User: What surface of the Vibrio TfoX/Sxy family DNA transformation protein does this 73-residue minibinder cover?

Target: MPSGIYYFLIWFMPYSLRGYIWTIDHTIFNYRIKIMAHLFRQTFRPLEQLGRVSIKQIFGVTAFYVDNVLLVLHKSGELYLRGTSAQEGYFINKGYPKVHANTLGVCQNADYYKLPANPWSKYSLTLCEAEVALDQIKRSRSCYLSAPERLKDLPNMRFSTEQLLEKAGINSIEKLKNLGTIGAVEAIQHHTRYKPTIELVWSLEGAIQGIHRSQLPTNLKNALRTLVQSHC

Starting binder: MFERHKRELQRIIDEADAGVEAGDTEKVGRKFAEFMPRFLRYYKEANEGEREQLEDMLAFMLAVVDLNDLRNQ

Folding the sequences together gives this model.
């Protein structure tokens, strides 16, 4: 402690740790630490209203879990909210850019939406959307009596679809999720004689997301149709 | 040397995080008290790139402390 400030740590306890935070703010700081600490503090209070919060650090990313569901990511001063496929239209209409978890360096089959400044203010619906996502993810998990073990056990999948994927070299749920929908379609085109239909493409996307293909946002369905047509 | 300093700080963070998960508020406080003097010394000695990594570690440690405080108050 080079500042001549005398630190007796014995007087600080859980709530009195503010003395350290204040000292850090006034003794060490560059602007970056202050911004990050403030952002994390602002995030904890609203998320605690939804459930038990825990955090983990993942290669420059801070992950916020609520009831063991990964819900919010922080990277490079920005917050990203996990959204279900049902919420995509809403987030895009609000101007929240969609970001795949893999782009953020998180190995997860999930999409995130970049949040604006002050995302937890009472004038934004961010907490409401976080609660919707959490509830939908929890309900999806509770519909599984056990985790799917085979490709045919995913939503929208049949034995014939499993056989097709296996012929294309996709023999596990993990491989399917790692390749993604477009990667799986490309693998089918390269390794089989089957010509993928748009119905198969939507079925694959739904299976990866864990939902029925009819629950895919219209924007996503149209984007996938365009991509499939341009590759044919 | 920097990698050894970073590993030492990470061990303290891991122990504090375990304290939060176990509801052991006093352990979190003790680990924060153990973390700060070392952090300040290593930060003073670090170059610019190393300081950026240490800043990320401090921000995370502060998040662990804040979560502990929020739960127990």
């Amino acid at each position: 402690m080079p500042s001549g400030i005398y630190y007796f740590l014995i007087w600080f306890m859980p709530y009195s740790l503010r003395g350290y935070i204040w000292t850090i703010d006034h003794t060490i700081f560059n602007y970056r630490i202050k911004i990050m600490a403030h952002l994390f503090r602002q995030t904890f209070r609203p998320l605690e209203q939804l459930g038990r919060v825990s955090i983990k650090q993942i290669f420059g990313v801070t992950a916020f879990y609520v009831d063991n569901v990964l819900l919010v990511l922080h990277k490079s001063g920005e917050l990203y909210l996990r959204g279900t496929s049902a919420q995509e239209g809403y987030f895009i209409n609000k101007g929240y850019p969609k970001v795949h978890a893999n782009t953020l360096g998180v190995c997860q089959n999930a999409d995130y939406y970049k949040l604006p400044a002050n995302p937890w203010s009472k004038y934004s619906l961010t907490l409401c959307e976080a609660e919707v996502a959490l509830d939908q993810i929890k309900r999806s998990r509770s519909c599984y009596l056990s985790a799917p073990e085979r490709l045919k056990d995913l939503p929208n999948m049949r034995f014939s679809t499993e056989q097709l994927l296996e012929k294309a070299g996709i023999n596990s749920i993990e491989k399917l999720k790692n390749l993604g929908t477009i990667g799986a379609v490309e693998a089918i085109q390269h390794h089989t004689r089957y010509k993928p239909t748009i119905e198969l493409v939507w079925s694959l996307e739904g299976a990866i997301q864990g939902i029925h293909r009819s629950q895919l946002p219209t924007n996503l369905k149209n984007a996938l149709r365009t991509l499939v047509q341009s590759h044919c | 040397m920097f990698e050894r300093h970073k590993r030492e700080l990470q061990r303290i963070i891991d122990e504090a995080d375990a304290g939060v998960e176990a509801g052991d508020t006093e352990k979190v406080g003790r680990k924060f008290a153990e973390f700060m003097p070392r952090f300040l010394r290593y930060y003073k000695e670090a170059n610019e790139g190393e300081r950026e990594q240490l800043e990320d570690m401090l921000a995370f440690m502060l998040a662990v402390v804040d979560l502990n405080d929020l739960r127990n108050q």

Advisor: It covers a helical face bearing target I28, I33, M36, F40 and F44, edged with charged residues, and the neighbouring strand around I55. The binder's third helix makes most of the contacts. All structures and effects on binding described here come from computation rather than experiment.

User: How does D17N fare? The aspartate, in binder helix 1, only grazes target I55 and K56.

Advisor: Predicted affinity is much higher, and this candidate becomes the current lead. The asparagine hydrogen-bonds to the backbone of target I55. Its neutral amide can donate a hydrogen bond, which probably suits the strand edge better than a carboxylate does.

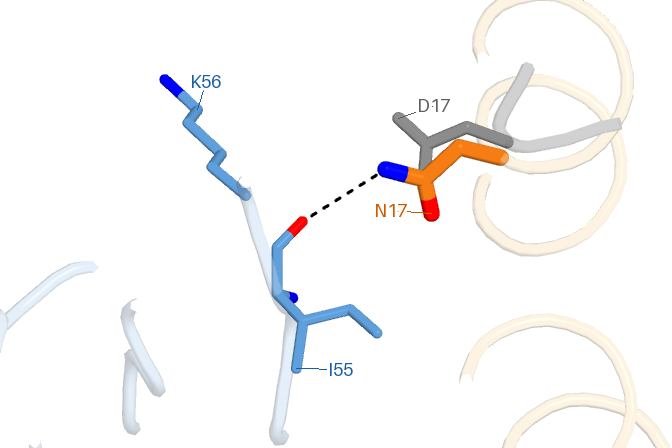
D17N beside target I55 and K56, with the old side chain gray, the new one orange and target residues blue. Throughout, dashed lines are the polar contacts of just the one model drawn; the description keeps to bonds found in a majority of the models.

User: What about A63I, in helix 3? The alanine rests against target F40 and F44.

Advisor: That gives much lower predicted affinity. Isoleucine meets target A37, F40 and I55, but the binder shifts, losing a hydrogen bond to target N30 and a contact with target M36. The space seems too tight for a branched side chain.

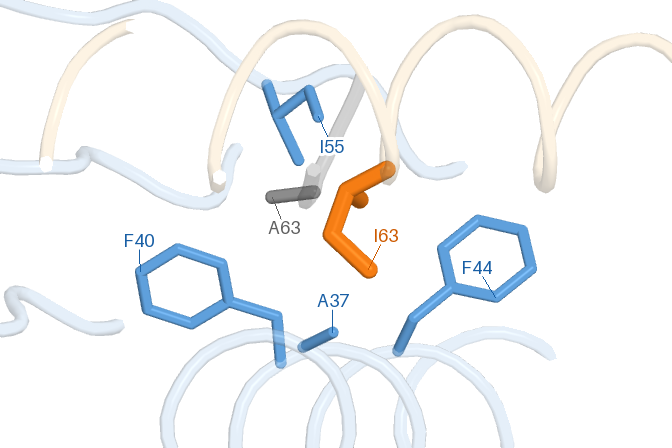
A63I with target A37, F40, F44 and I55.

User: And Y43R with R71S? Binder Y43 lies on target I28, while binder R71 forms a salt bridge with target E48, touches R52 and hydrogen-bonds to the V53 backbone.

Advisor: Predicted affinity is lower. The new arginine merely brushes target T27, and the serine hardly reaches target E48. Both swaps give up contacts, so either could be responsible.

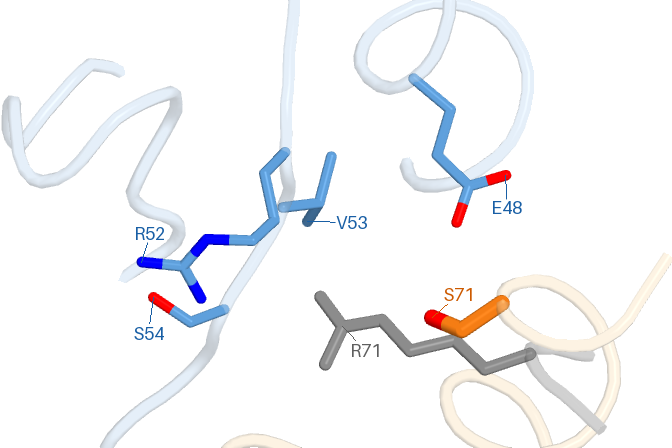
R71S with target E48, R52, V53 and S54.

User: What does V64I do? This helix 3 valine sits just within reach of target I55.

Advisor: It lowers predicted affinity. Isoleucine engages I55 no better, and the binder moves, with helix 2 losing contacts to target M13 and T23. The extra bulk may disturb how the helices settle.

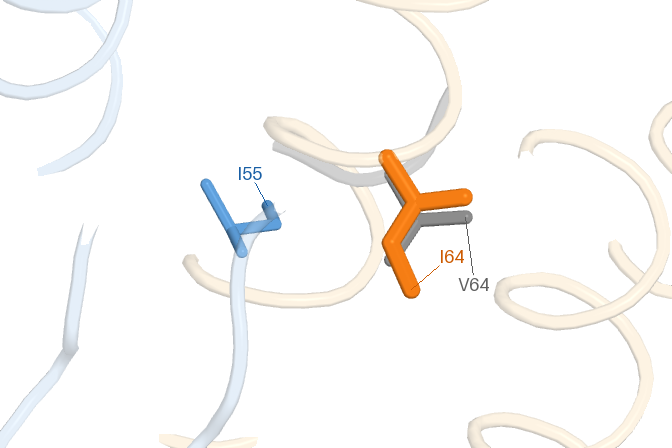
V64I beside target I55.

User: Near the end of helix 3, binder L70 leans on target F44 and R45. What happens with L70K?

Advisor: Predicted affinity comes out lower. Lysine keeps touching target R45 but leaves F44, and binder R71 loses its salt bridge to target E48. Lost hydrophobic contact and repulsion from R45 are plausible causes.

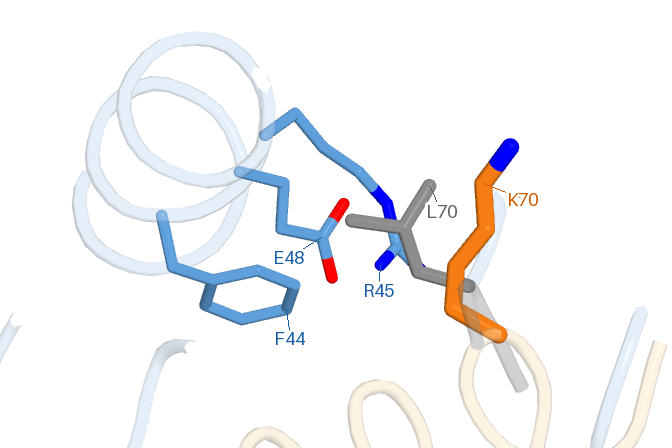
L70K with target F44, R45 and E48.

User: And L70Y, replacing that same leucine on target F44 and R45?

Advisor: This candidate has higher predicted affinity and is now the current lead. Tyrosine keeps both contacts and adds target E48, while binder E52 gains a salt bridge to target R32. An aromatic ring with a polar tip probably suits this boundary between hydrophobic and charged surface.

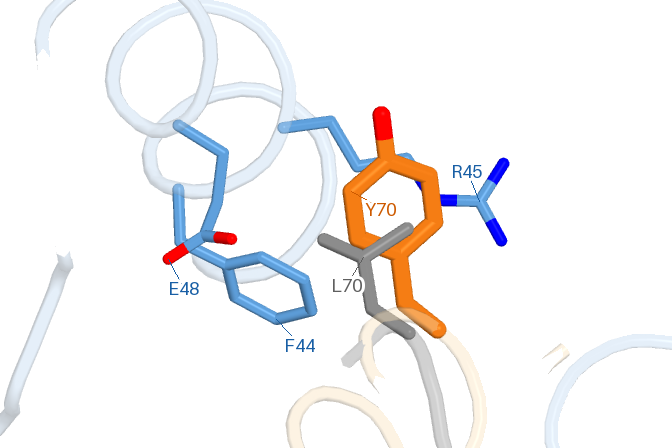
L70Y with target F44, R45 and E48.

User: Binder N17 hydrogen-bonds to the backbone of target I55. How does N17Q compare?

Advisor: Predicted affinity is far lower. Glutamine makes the same hydrogen bond, so the contacts do not explain the drop. A longer, more flexible side chain might cost more to hold in place.

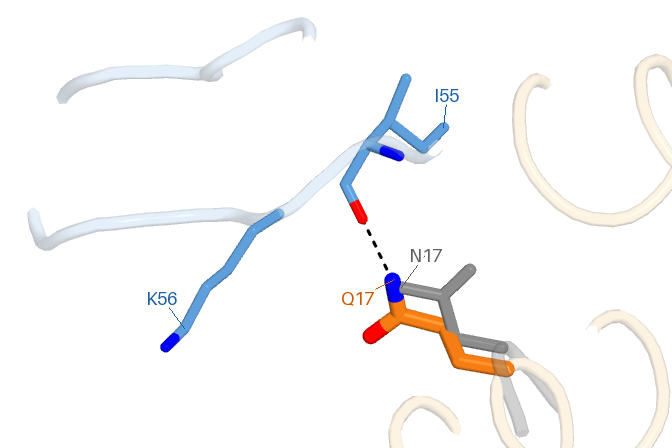
N17Q beside target I55 and K56.

User: What about E55P, early in helix 3? The glutamate hydrogen-bonds to target N30, pairs with R32 and touches I33.

Advisor: Predicted affinity is essentially unchanged, and the current lead stays. Proline retains only the I33 contact, while binder L58 picks up target F29. The glutamate's polar bonds may be worth little, or the new contact may offset their loss.

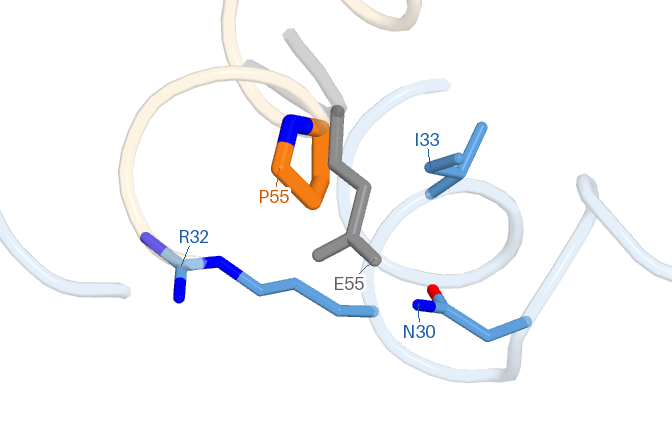
E55P with target N30, R32 and I33.

User: Binder E52 lies against target R32, with a salt bridge and a backbone hydrogen bond. What comes of E52Q?

Advisor: The candidate is about level in predicted affinity and is not carried forward. Glutamine still touches R32 but makes neither bond, suggesting that this charge is dispensable.

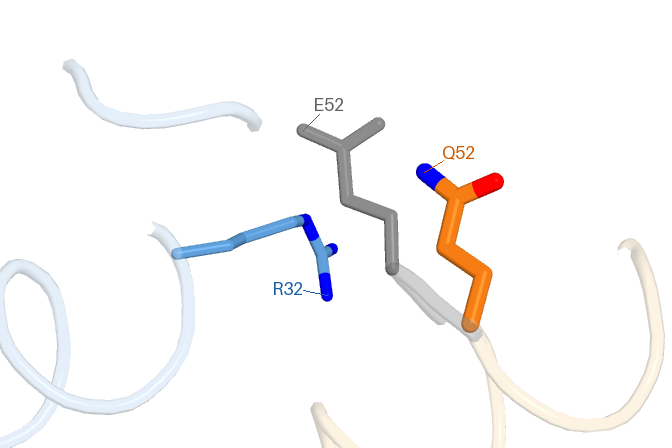
E52Q beside target R32.

User: Midway along helix 3, binder F60 nestles against target I55, K56, Q57 and T62. How does F60V do?

Advisor: Its predicted affinity is lower. Valine reaches the same residues, but binder E21 loses its backbone hydrogen bond to target R52. The smaller side chain probably covers the strand less fully than the ring.

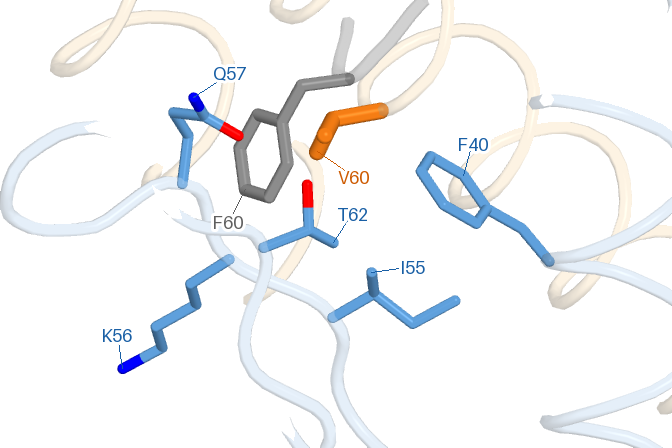
F60V with target F40, I55, K56, Q57 and T62.

User: And Y70G, where the tyrosine spans target F44, R45 and E48?

Advisor: The swap lowers predicted affinity. Glycine only skims target R45, and the salt bridge from binder R71 to target E48 disappears. As with lysine, leaving target F44 uncovered is a likely cost, and glycine may also loosen the helix.

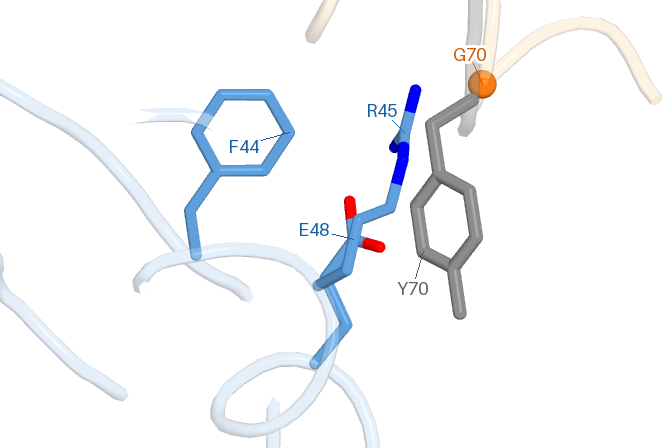
Y70G with target F44, R45 and E48.

User: Binder A59 sits on target M36. What is the effect of A59R?

Advisor: Predicted affinity is much lower. The binder cannot be placed reliably, so its new contacts are unknown. A long, charged side chain presumably fits poorly against this hydrophobic stretch.

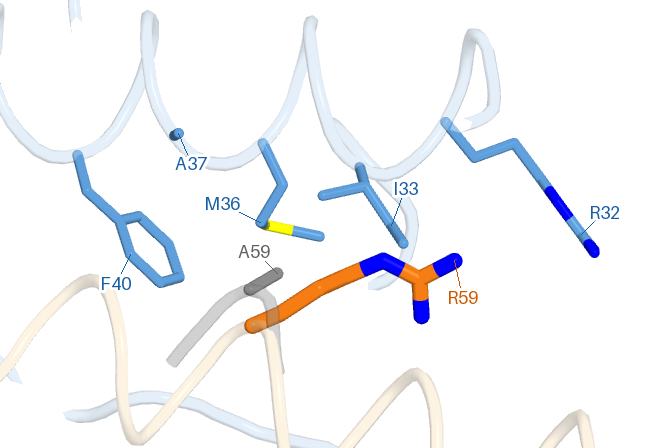
A59R with target R32, I33, M36, A37 and F40.

User: What about F60Q plus V65M? The phenylalanine contacts target I55, K56, Q57 and T62, while the valine has no consistent target partner.

Advisor: Together they give far lower predicted affinity, and the modelled arrangement is too uncertain to read. Losing the ring is a reasonable suspect given F60V, but the methionine's share cannot be separated.

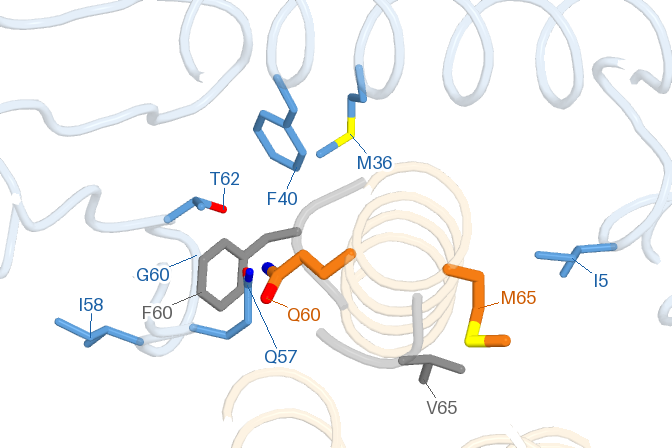
F60Q and V65M with target I5, M36, F40, Q57, I58, G60 and T62.

User: Binder D56 forms a salt bridge with target R32. How does D56N turn out?

Advisor: Lower in predicted affinity. Asparagine loses the bridge and only brushes target M36 and Q57, while binder E52 also loses some contact with R32. Negative charge appears to matter more here than at binder positions 52 or 55.

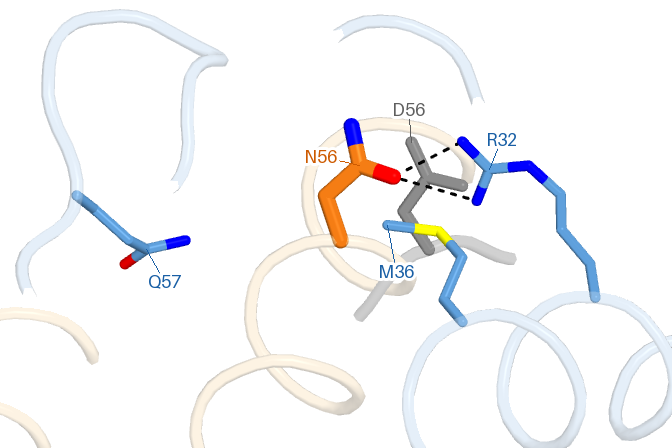
D56N with target R32, M36 and Q57.

User: And F60Y with L62F? Binder F60 lies on target I55, K56, Q57 and T62, and binder L62 touches target A37.

Advisor: Predicted affinity is lower for the pair. Tyrosine hydrogen-bonds to the backbone of target I55 and Q57 but leaves T62, and the new phenylalanine reaches target M13, P14, L17, F29 and I33. These added contacts do not explain the result, and neither swap is tested alone.

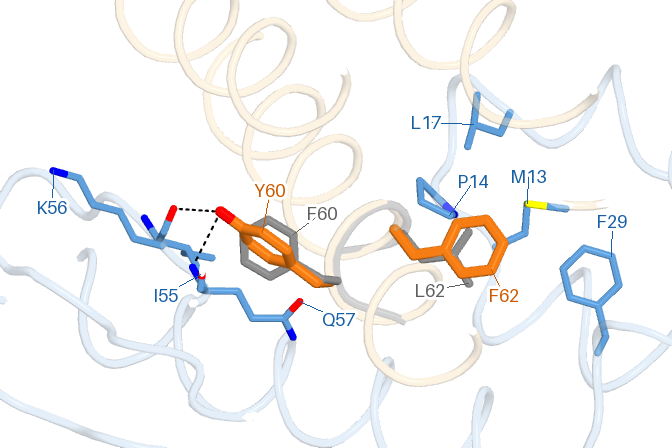
F60Y and L62F with target M13, P14, L17, F29, I55, K56 and Q57.

User: What happens with A33R and L67I? The alanine, in helix 2, makes no lasting target contact, and the leucine, in helix 3, touches target F44.

Advisor: Predicted affinity is higher, making this the current lead. Arginine lies against target Y20, and isoleucine keeps target F44 while adding I55. Arginine often pairs well with aromatic rings, and isoleucine may fit better between helix and strand, so either or both could help.

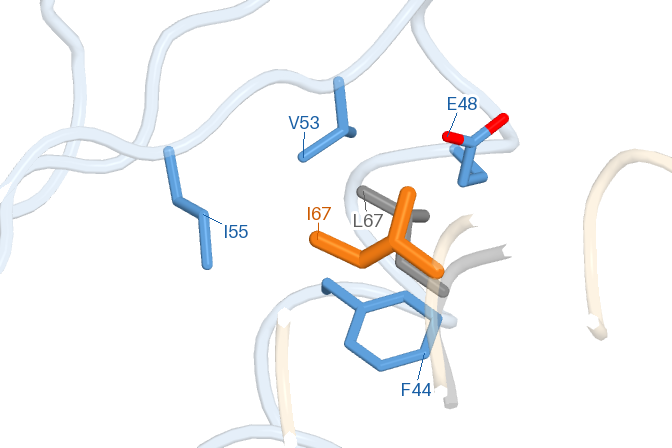
L67I with target F44, E48, V53 and I55.

User: Binder V64 now rests on target I55. What does V64S do?

Advisor: It makes predicted affinity much lower. Serine leaves I55 and only grazes target F44, the binder shifts, and binder R33 parts from target Y20. Since isoleucine also fares poorly, the position seems to need both valine's size and its nonpolar character.

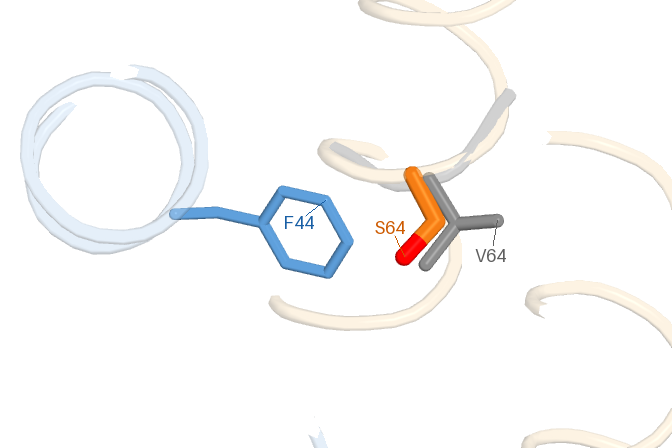
V64S near target F44, with the old binder superimposed on the new pose.

User: Which candidate is best overall?

Advisor: The one carrying D17N, A33R, L67I and L70Y. Its predicted affinity is much higher than the starting binder's, and its interface is modelled with confidence.

Final binder: MFERHKRELQRIIDEANAGVEAGDTEKVGRKFREFMPRFLRYYKEANEGEREQLEDMLAFMLAVVDINDYRNQ

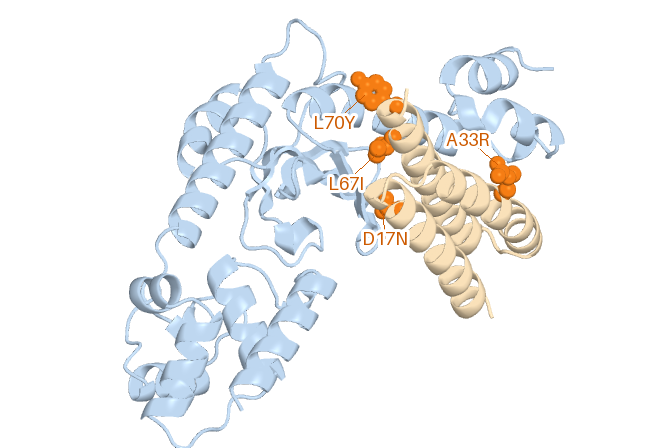
The final complex, with the target pale blue, the binder pale orange and side chains that differ from the start as orange spheres.

User: What does this target want from a binder?

Advisor: The predictions favor a closely fitted hydrophobic face on binder helix 3: small alanines at 59 and 63 against target M36 and F40, with phenylalanine at 60 and valine at 64 against target I55. At binder position 70, tyrosine does best of those tried, covering target F44 and its charged neighbours.

Around that core, they favor binder N17 bonding to the target's strand backbone and binder D56 pairing with target R32. Binder R33 and I67 are supported only as a pair, as is keeping Y43 and R71. Binder positions 52 and 55 each tolerate the uncharged replacement tried.

On the binder, the predictions argue against extra bulk at 59, 63 or 64, serine at 64, a smaller side chain at 60, lysine or glycine at 70, and neutralizing 56. Even close relatives need caution: at 17, both aspartate and glutamine fall far below asparagine in predicted affinity.